Substitutions in a nanobody designed against a HipA N-terminal domain protein

The target was a HipA N-terminal subdomain 1 domain-containing protein from Ferrimicrobium acidiphilum, of which the sequence used may be a single domain. The modelled site combined helices, a short stretch of strand and neighbouring loops.

Target sequence: MELEVWLHGKHVAMLSENRRQLTMVYTGVAHPIGAPLVSVAMPVGAGRYSDPKVRAFFRGLLPEGEARSMLAHDFGLDESDDMGLLGVLGRDCAGALVVQPKGDRAP

Starting nanobody (VHH): QVQLVESGGALVQPGGSLRLSCAASGFTGGIDIHRWYRQAPGKEREWVAGIATVGNLKKYEDSVKGRFTISRDDARNTVYLQMNSLKPEDTAVYYCAKSVLDRGGDYKSYWGQGTQVTVSS

Computed backbone of the complex, before any changes:
Amino acid sequence: MELEVWLHGKHVAMLSENRRQLTMVYTGVAHPIGAPLVSVAMPVGAGRYSDPKVRAFFRGLLPEGEARSMLAHDFGLDESDDMGLLGVLGRDCAGALVVQPKGDRAP
Amino acid sequence: QVQLVESGGALVQPGGSLRLSCAASGFTGGIDIHRWYRQAPGKEREWVAGIATVGNLKKYEDSVKGRFTISRDDARNTVYLQMNSLKPEDTAVYYCAKSVLDRGGDYKSYWGQGTQVTVSS
């Protein structure tokens, strides 16, 4: 499963899961090397990032506890499925960062 | 005033098709999911399908995959359930639901009144 990471209406990264490991890869070269585009812990220039940094950041976009359990249940997802939950809910509180399934309409 | 109104339920023959609609009004902001449930007589309400408002992630219960399609029309604040190849076991009252996660982290769910679908020869 692949998810697009959008920042301020621009597609900045791809997020994927393989063998339970999350990987984020920045998409364009239009951003300065070292820019903290998605997170200060994952600056542009390293090519790709993996766990635990990637999972730690993106879980921060998701609800925890009872709200997570209720939402997962209500959408037919396993509550341990971070990628599934991100596809449903992956948005920061300001709406500048959006995570969505590959191929969806641009935010 | 928050409101969900289902429509489109009818009596149809096996193999037929129906499109259910769920019109939403009175909702403000937040991240939403829309869902369809159904309840057959004497059975518990079961989840059928869901769709997220930001992306187009869609999920289906196994018995309806390939036959049912959930979709949304944001301009009309309406979610649809297209039901094809209907079978007698699809007979139920179909409910739409909308769940909103607000900025304070509160998760609230809202339900429609239901619409009857009957599949019978």

Residues are numbered sequentially along each chain, without an antibody numbering scheme. Every gain, loss and unchanged result described here was estimated by computation, and the structures were likewise computed rather than measured. All substitutions were in the nanobody's binding loops, CDR1, CDR2 and CDR3. Each mutant was built from and compared with the best design so far, called the reference. Initially this was the starting nanobody, which could not be placed reliably on the target.

The first mutant changed Asn56 to Met in CDR2 and Tyr107 to Phe in CDR3, and predicted binding was weaker. Both substitutions removed polar groups, an amide and a hydroxyl. Neither design had a dependable position on the target, so contacts could not explain the decline. The starting nanobody remained the reference.

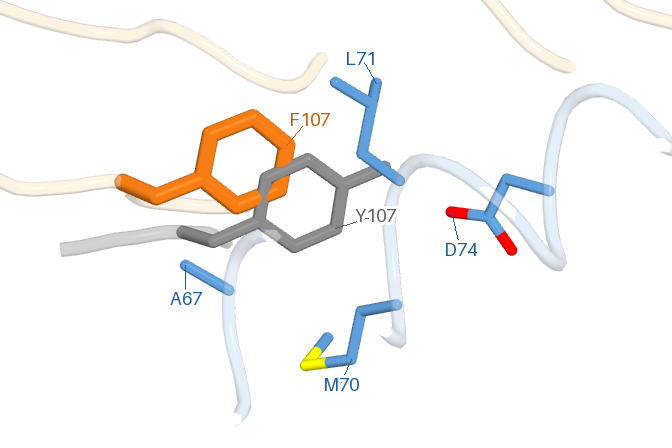
Tyr107 to Phe is shown with target Ala67, Met70, Leu71 and Asp74, with the old side chain gray, the new one orange and target residues blue. In every panel, a dashed line is a polar contact in that particular model; the text counts only contacts that most of the models share.

With Ala52 to Gly and Gly55 to Asp, both in CDR2, predicted affinity rose. The nanobody now took up a defined position, with Gly52 grazing target Phe75 and Val88, and Asp55 resting against target Arg105. Removing a methyl group may have let the loop approach more closely, and an acidic side chain suits a neighbouring arginine, but their contributions could not be separated. Both were carried forward.

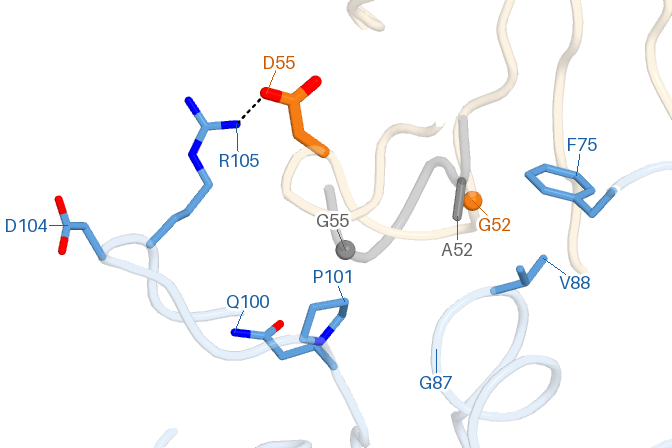
Ala52 to Gly and Gly55 to Asp are shown with target residues including Phe75, Val88 and Arg105.

Changing Leu57 to Tyr in CDR2 and Tyr107 to Phe made the modelled interaction much weaker. In the reference, Leu57 lay against target Gly87, Val88 and Pro101. Tyr107 covered the target's helical residues Ala67, Met70, Leu71 and Asp74, and hydrogen-bonded to that aspartate. The mutant had no reliable placement. Losing the hydroxyl at position 107 was a plausible cause, though it was not tested alone, and neither substitution was kept.

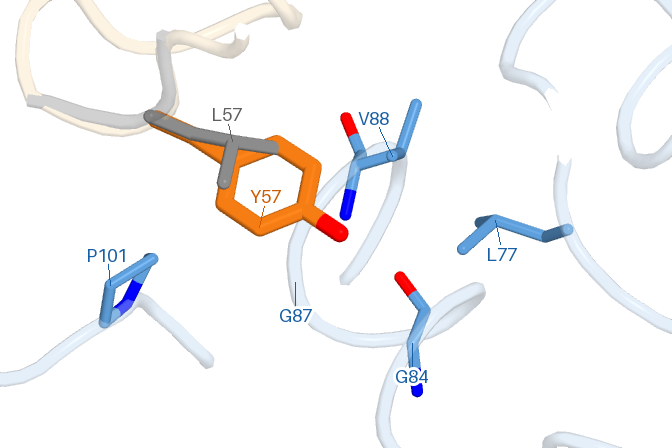
Leu57 to Tyr is overlaid on the reference's pose, with target Leu77, Gly84, Gly87, Val88 and Pro101.

The single substitution Ile33 to Leu, in CDR1, sent computed binding up. Both side chains contacted target Phe75 and Val88, so the contacts alone did not explain the gain. Leucine branches one carbon farther from the backbone and perhaps fitted this hydrophobic surface more comfortably. This mutant became the reference.

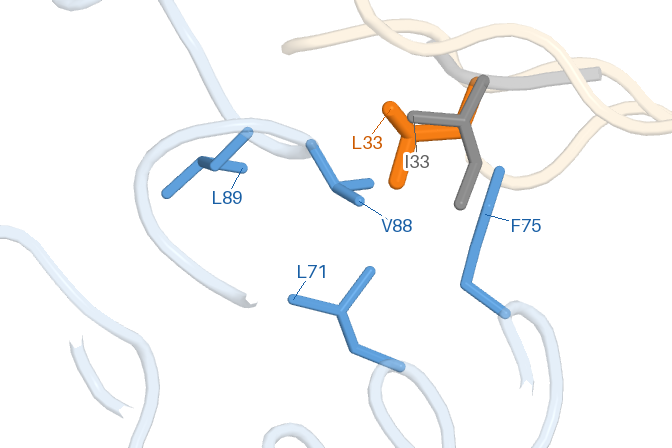
Ile33 to Leu is shown with target Leu71, Phe75, Val88 and Leu89.

Next came Thr53 to Ala and Leu57 to Phe in CDR2, and predicted binding was stronger. Thr53 had touched target Leu89 and Arg91 and hydrogen-bonded to their backbone. Alanine gave up those contacts but preserved a backbone-to-backbone hydrogen bond with target Val88. Phe57 presented a broader, aromatic surface to the same target residues as leucine had. Elsewhere, nanobody Asn56 gained a hydrogen bond to the backbone of target Arg105, and nanobody Lys59 bonded to the backbone of target Phe75 and Gly76. The loop may have settled into a better overall fit, and both substitutions were retained.

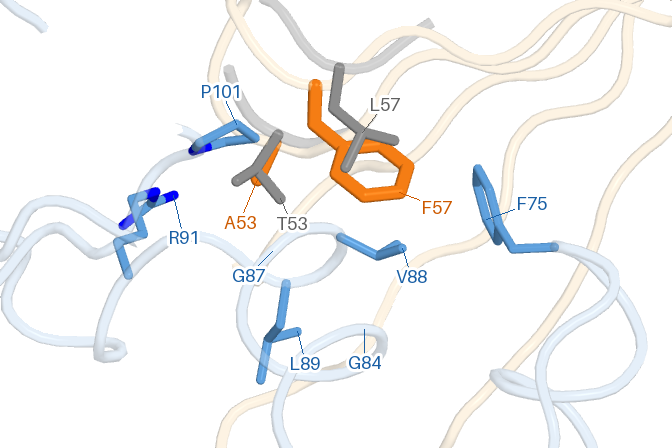
Thr53 to Ala and Leu57 to Phe appear with target residues including Gly87, Val88, Leu89, Arg91 and Pro101.

After Gly50 to Ser and Phe57 to Thr in CDR2, predicted affinity fell sharply. Gly50 had only brushed target Phe75, while Phe57 had covered target Gly87, Val88 and Pro101. The mutant could not be positioned with confidence. Serine may have crowded the interface, or the short, polar threonine may have covered too little of it. The reference stood.

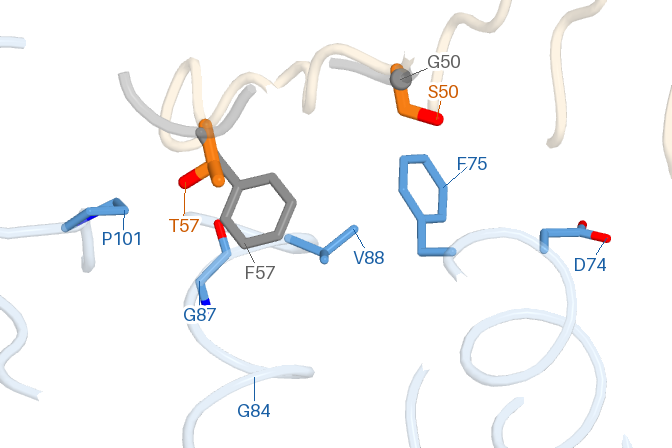
Gly50 to Ser and Phe57 to Thr are overlaid on the reference's pose, with target residues including Phe75, Val88 and Pro101.

Returning Phe57 to Leu while changing Gly105 to Met in CDR3 left computed binding about the same. Leu57 kept the same target neighbours, but nanobody Lys59 lost its hydrogen bonds to the target backbone. Where Gly105 had skimmed target Ala67, methionine reached target Leu62 and Pro63. A gain and a loss may have cancelled, or both may have mattered little. Neither substitution was adopted.

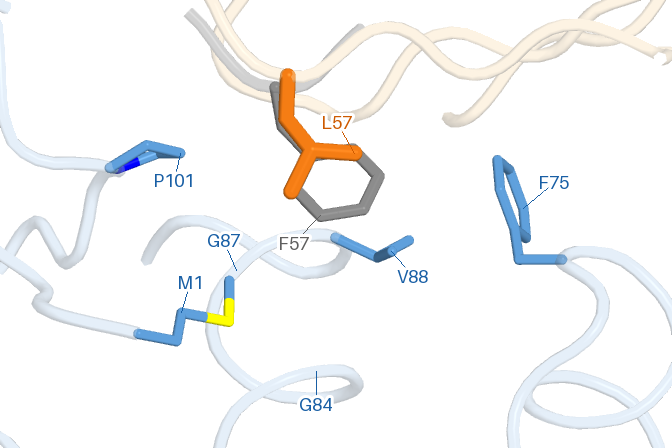
Phe57 to Leu is shown with target residues including Phe75, Gly87, Val88 and Pro101.

Combining Ala53 to Leu with Asn56 to Asp made predicted binding far weaker. Ala53 had bonded through its backbone to target Val88, and Asn56 had contacted target Gln100 and the backbone of target Arg105. No dependable complex emerged for the mutant. Leucine may have been too bulky where the backbones met, or a second negative charge beside nanobody Asp55 may have been unfavorable. Both were discarded.

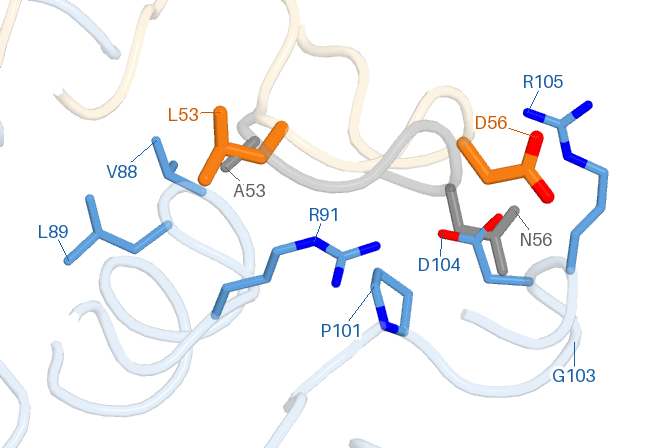
Ala53 to Leu and Asn56 to Asp appear with target residues including Val88, Leu89, Arg91 and Arg105.

With Gly29 to Ser in CDR1 and Asn56 to Gly, predicted affinity was essentially unchanged. Position 29 made no consistent target contact in either form. Gly56 lost the asparagine's contacts with target Gln100 and Arg105 and only grazed target Pro101, suggesting that those contacts were dispensable. The reference was kept.

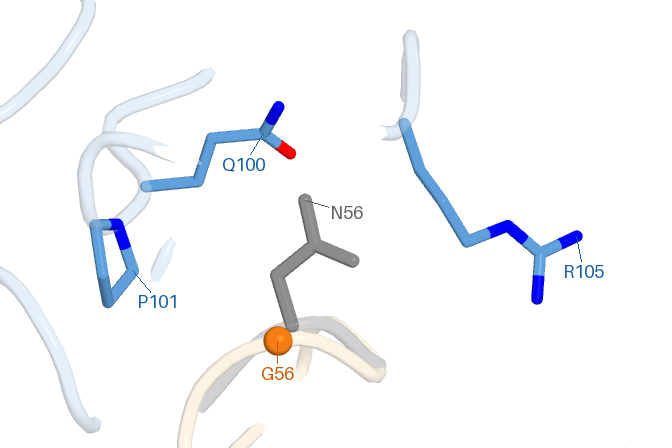
Asn56 to Gly is shown with target Gln100, Pro101 and Arg105.

When Arg35 to Tyr in CDR1 was paired with Asn56 to Asp, computed binding went down steeply. Arg35 had lain against target Asp74 and Phe75 and formed a salt bridge with the aspartate, a charge pairing that neutral tyrosine cannot supply. This could explain why the mutant lacked a reliable placement, but Asp56 had now appeared in two large losses and was also suspect. The pair was dropped.

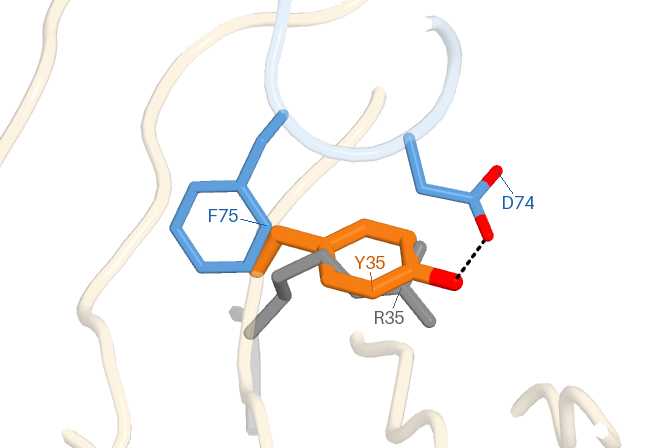
Arg35 to Tyr is shown with target Asp74 and Phe75.

Val54 to Asp in CDR2, together with Tyr107 to Asp, left the modelled interaction much weaker. Val54 had nestled against target Gly90 and Gln100, and Tyr107 had spread its ring over the target helix. The mutant's position was uncertain. Burying a charged group is costly, and aspartate at 107 might also have repelled target Asp74. Neither substitution went forward.

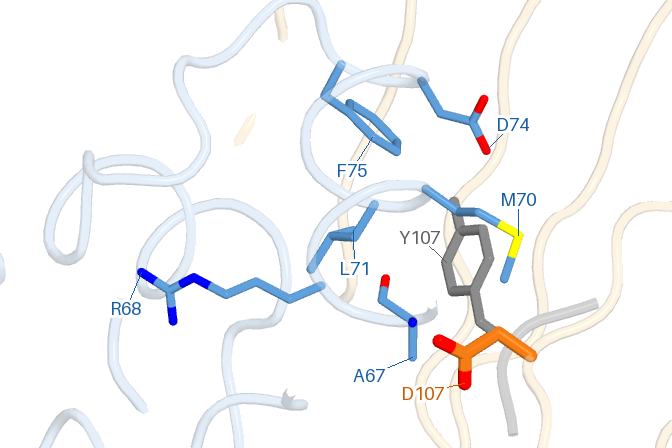
Tyr107 to Asp is overlaid on the reference's pose, with target residues including Ala67, Met70, Leu71 and Asp74.

The mutant carrying Leu33 to Tyr and Tyr107 to Glu showed a large fall in predicted affinity. In the current reference, Leu33 sat against target Phe75, Val88 and Leu89, where tyrosine may have been too large or too polar. Glutamate at 107 again replaced a ring with an acid at the position facing target Asp74. No convincing complex was available to distinguish these explanations, and the reference stayed.

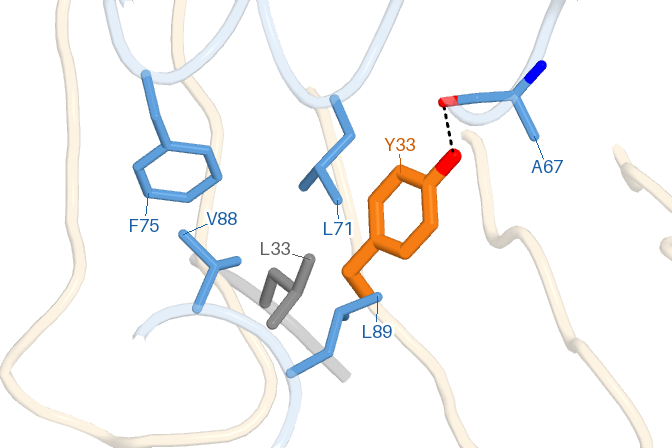
Leu33 to Tyr appears with target Ala67, Leu71, Phe75, Val88 and Leu89.

On its own, Gly52 to Ile made predicted binding far weaker. Glycine had made only glancing contact with target Val88, yet replacing it cost the nanobody its defined placement. A branched side chain probably lacked room or disturbed the loop's shape, so a residue with little contact can still matter greatly. Gly52 was retained.

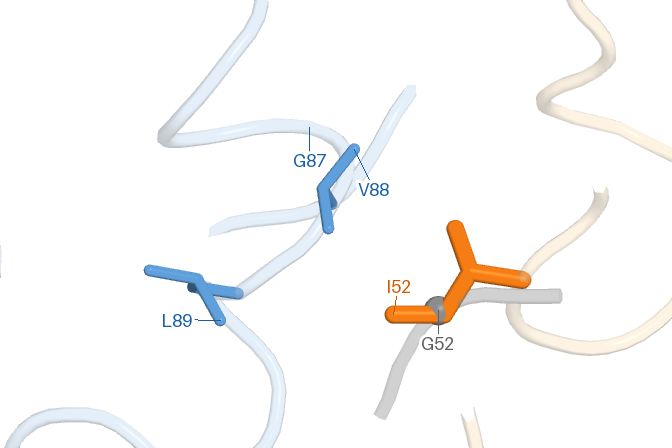
Gly52 to Ile is shown with target Gly87, Val88 and Leu89.

Following Leu33 to Gln and Val54 to Ile, computed binding went down markedly. The mutant had no trustworthy position. Glutamine brought a polar amide to the spot facing hydrophobic target Phe75, Val88 and Leu89, a likely mismatch. Isoleucine's extra carbon could also have crowded target Gly90 and Gln100, so neither substitution alone could be blamed. Both were set aside.

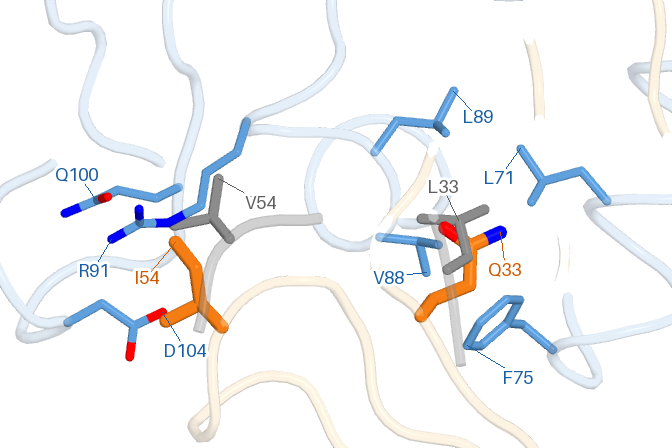
Leu33 to Gln and Val54 to Ile appear with target residues including Phe75, Val88, Leu89 and Gln100.

Asn56 to Gly was then made alone, and the modelled interaction stayed about as strong. Contact with target Gln100 and the hydrogen bond to target Arg105 again gave way to a light touch on target Pro101. This was more direct evidence that the asparagine offered little net benefit over glycine. The reference did not change.

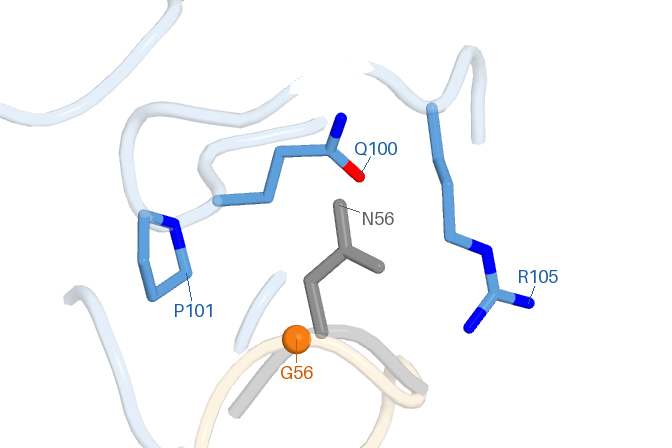
Asn56 to Gly appears beside target Gln100, Pro101 and Arg105.

Pairing Asn56 to Gly with Phe57 to Tyr left predicted affinity roughly level. Gly56 again skimmed target Pro101, while Tyr57 kept the contacts with target Gly87, Val88 and Pro101 and added target Met1. Tyrosine was therefore tolerated here, pointing toward Tyr107 to Phe as the cause of the earlier loss involving Tyr57, although the surrounding sequence had since changed. Neither substitution was kept.

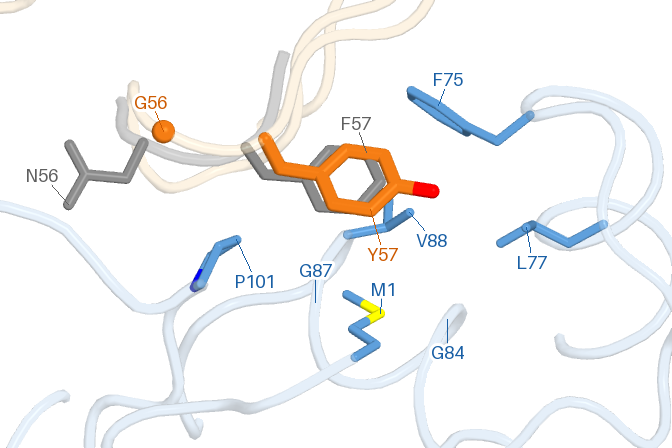
Asn56 to Gly and Phe57 to Tyr are shown with target residues including Met1, Gly87, Val88 and Pro101.

With His34 to Tyr in CDR1 and Asn56 to Met, the modelled interaction got stronger. Position 34 only brushed target Phe75, before and after. Met56 exchanged the asparagine's contacts for packing against target Arg105, whose long side chain offers a nonpolar stretch suited to methionine. That packing may have helped, or Tyr34 may have acted indirectly. Met56 had also been in the weaker first mutant, with a different partner and background, so it could not take sole credit. Both substitutions were carried forward.

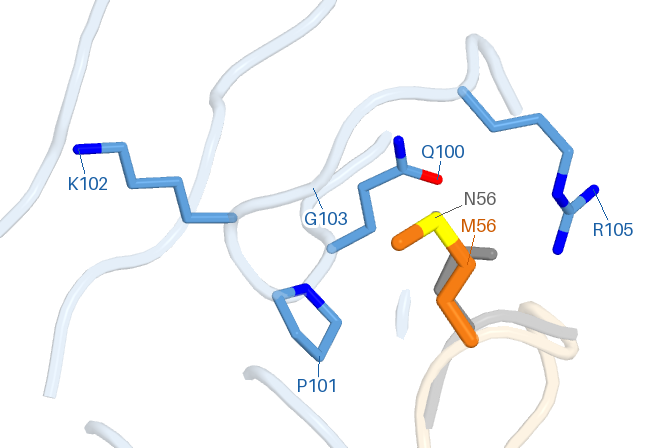
Asn56 to Met is shown with target Gln100, Pro101, Lys102, Gly103 and Arg105.

This mutant was the best design overall, combining Ile33 to Leu, His34 to Tyr, Ala52 to Gly, Thr53 to Ala, Gly55 to Asp, Asn56 to Met and Leu57 to Phe. Its predicted binding was far stronger than the starting nanobody's, although the interface was modelled with only moderate confidence.

Final nanobody: QVQLVESGGALVQPGGSLRLSCAASGFTGGIDLYRWYRQAPGKEREWVAGIGAVDMFKKYEDSVKGRFTISRDDARNTVYLQMNSLKPEDTAVYYCAKSVLDRGGDYKSYWGQGTQVTVSS

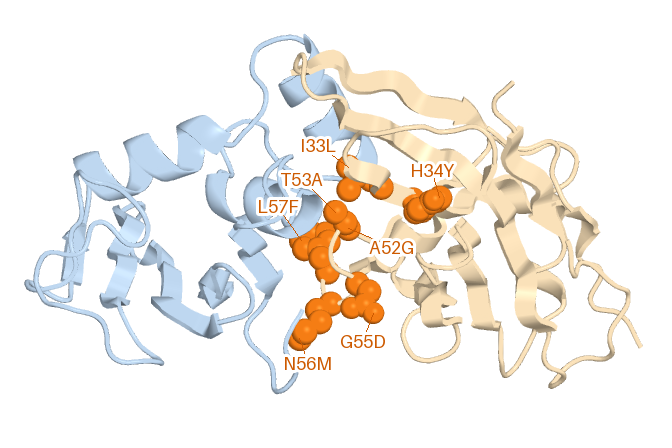
The whole final complex is shown with the target pale blue, the nanobody pale orange and side chains that differ from the start as orange spheres.

The predictions favored a binder that covered the target's hydrophobic surface around Phe75 and Val88, with leucine at nanobody position 33 and a sizeable, largely nonpolar residue at 57. Phenylalanine was retained there, though leucine and tyrosine were tolerated in paired substitutions. They favored glycine at 52 and a small residue at 53, where the nanobody backbone bonded to target Val88, with Val54 alongside. Nanobody Ile31, Leu101 and Arg103 extended the interface across target Pro63, Leu89, Arg91 and Cys93, and nanobody Lys59 bonded to the target backbone, but these positions were never varied.

Around that core, the favored design met target Asp74 with a salt bridge from Arg35 and a hydrogen bond from Tyr107, and met target Arg105 with a salt bridge from Asp55 and packing from Met56. The clearest thing to avoid was bulk at nanobody position 52. On the less certain evidence of paired substitutions, the predictions also argued against replacing Arg35, Gly50, Val54 or Tyr107, and against tyrosine or glutamine at 33, leucine at 53, aspartate at 56 and threonine at 57.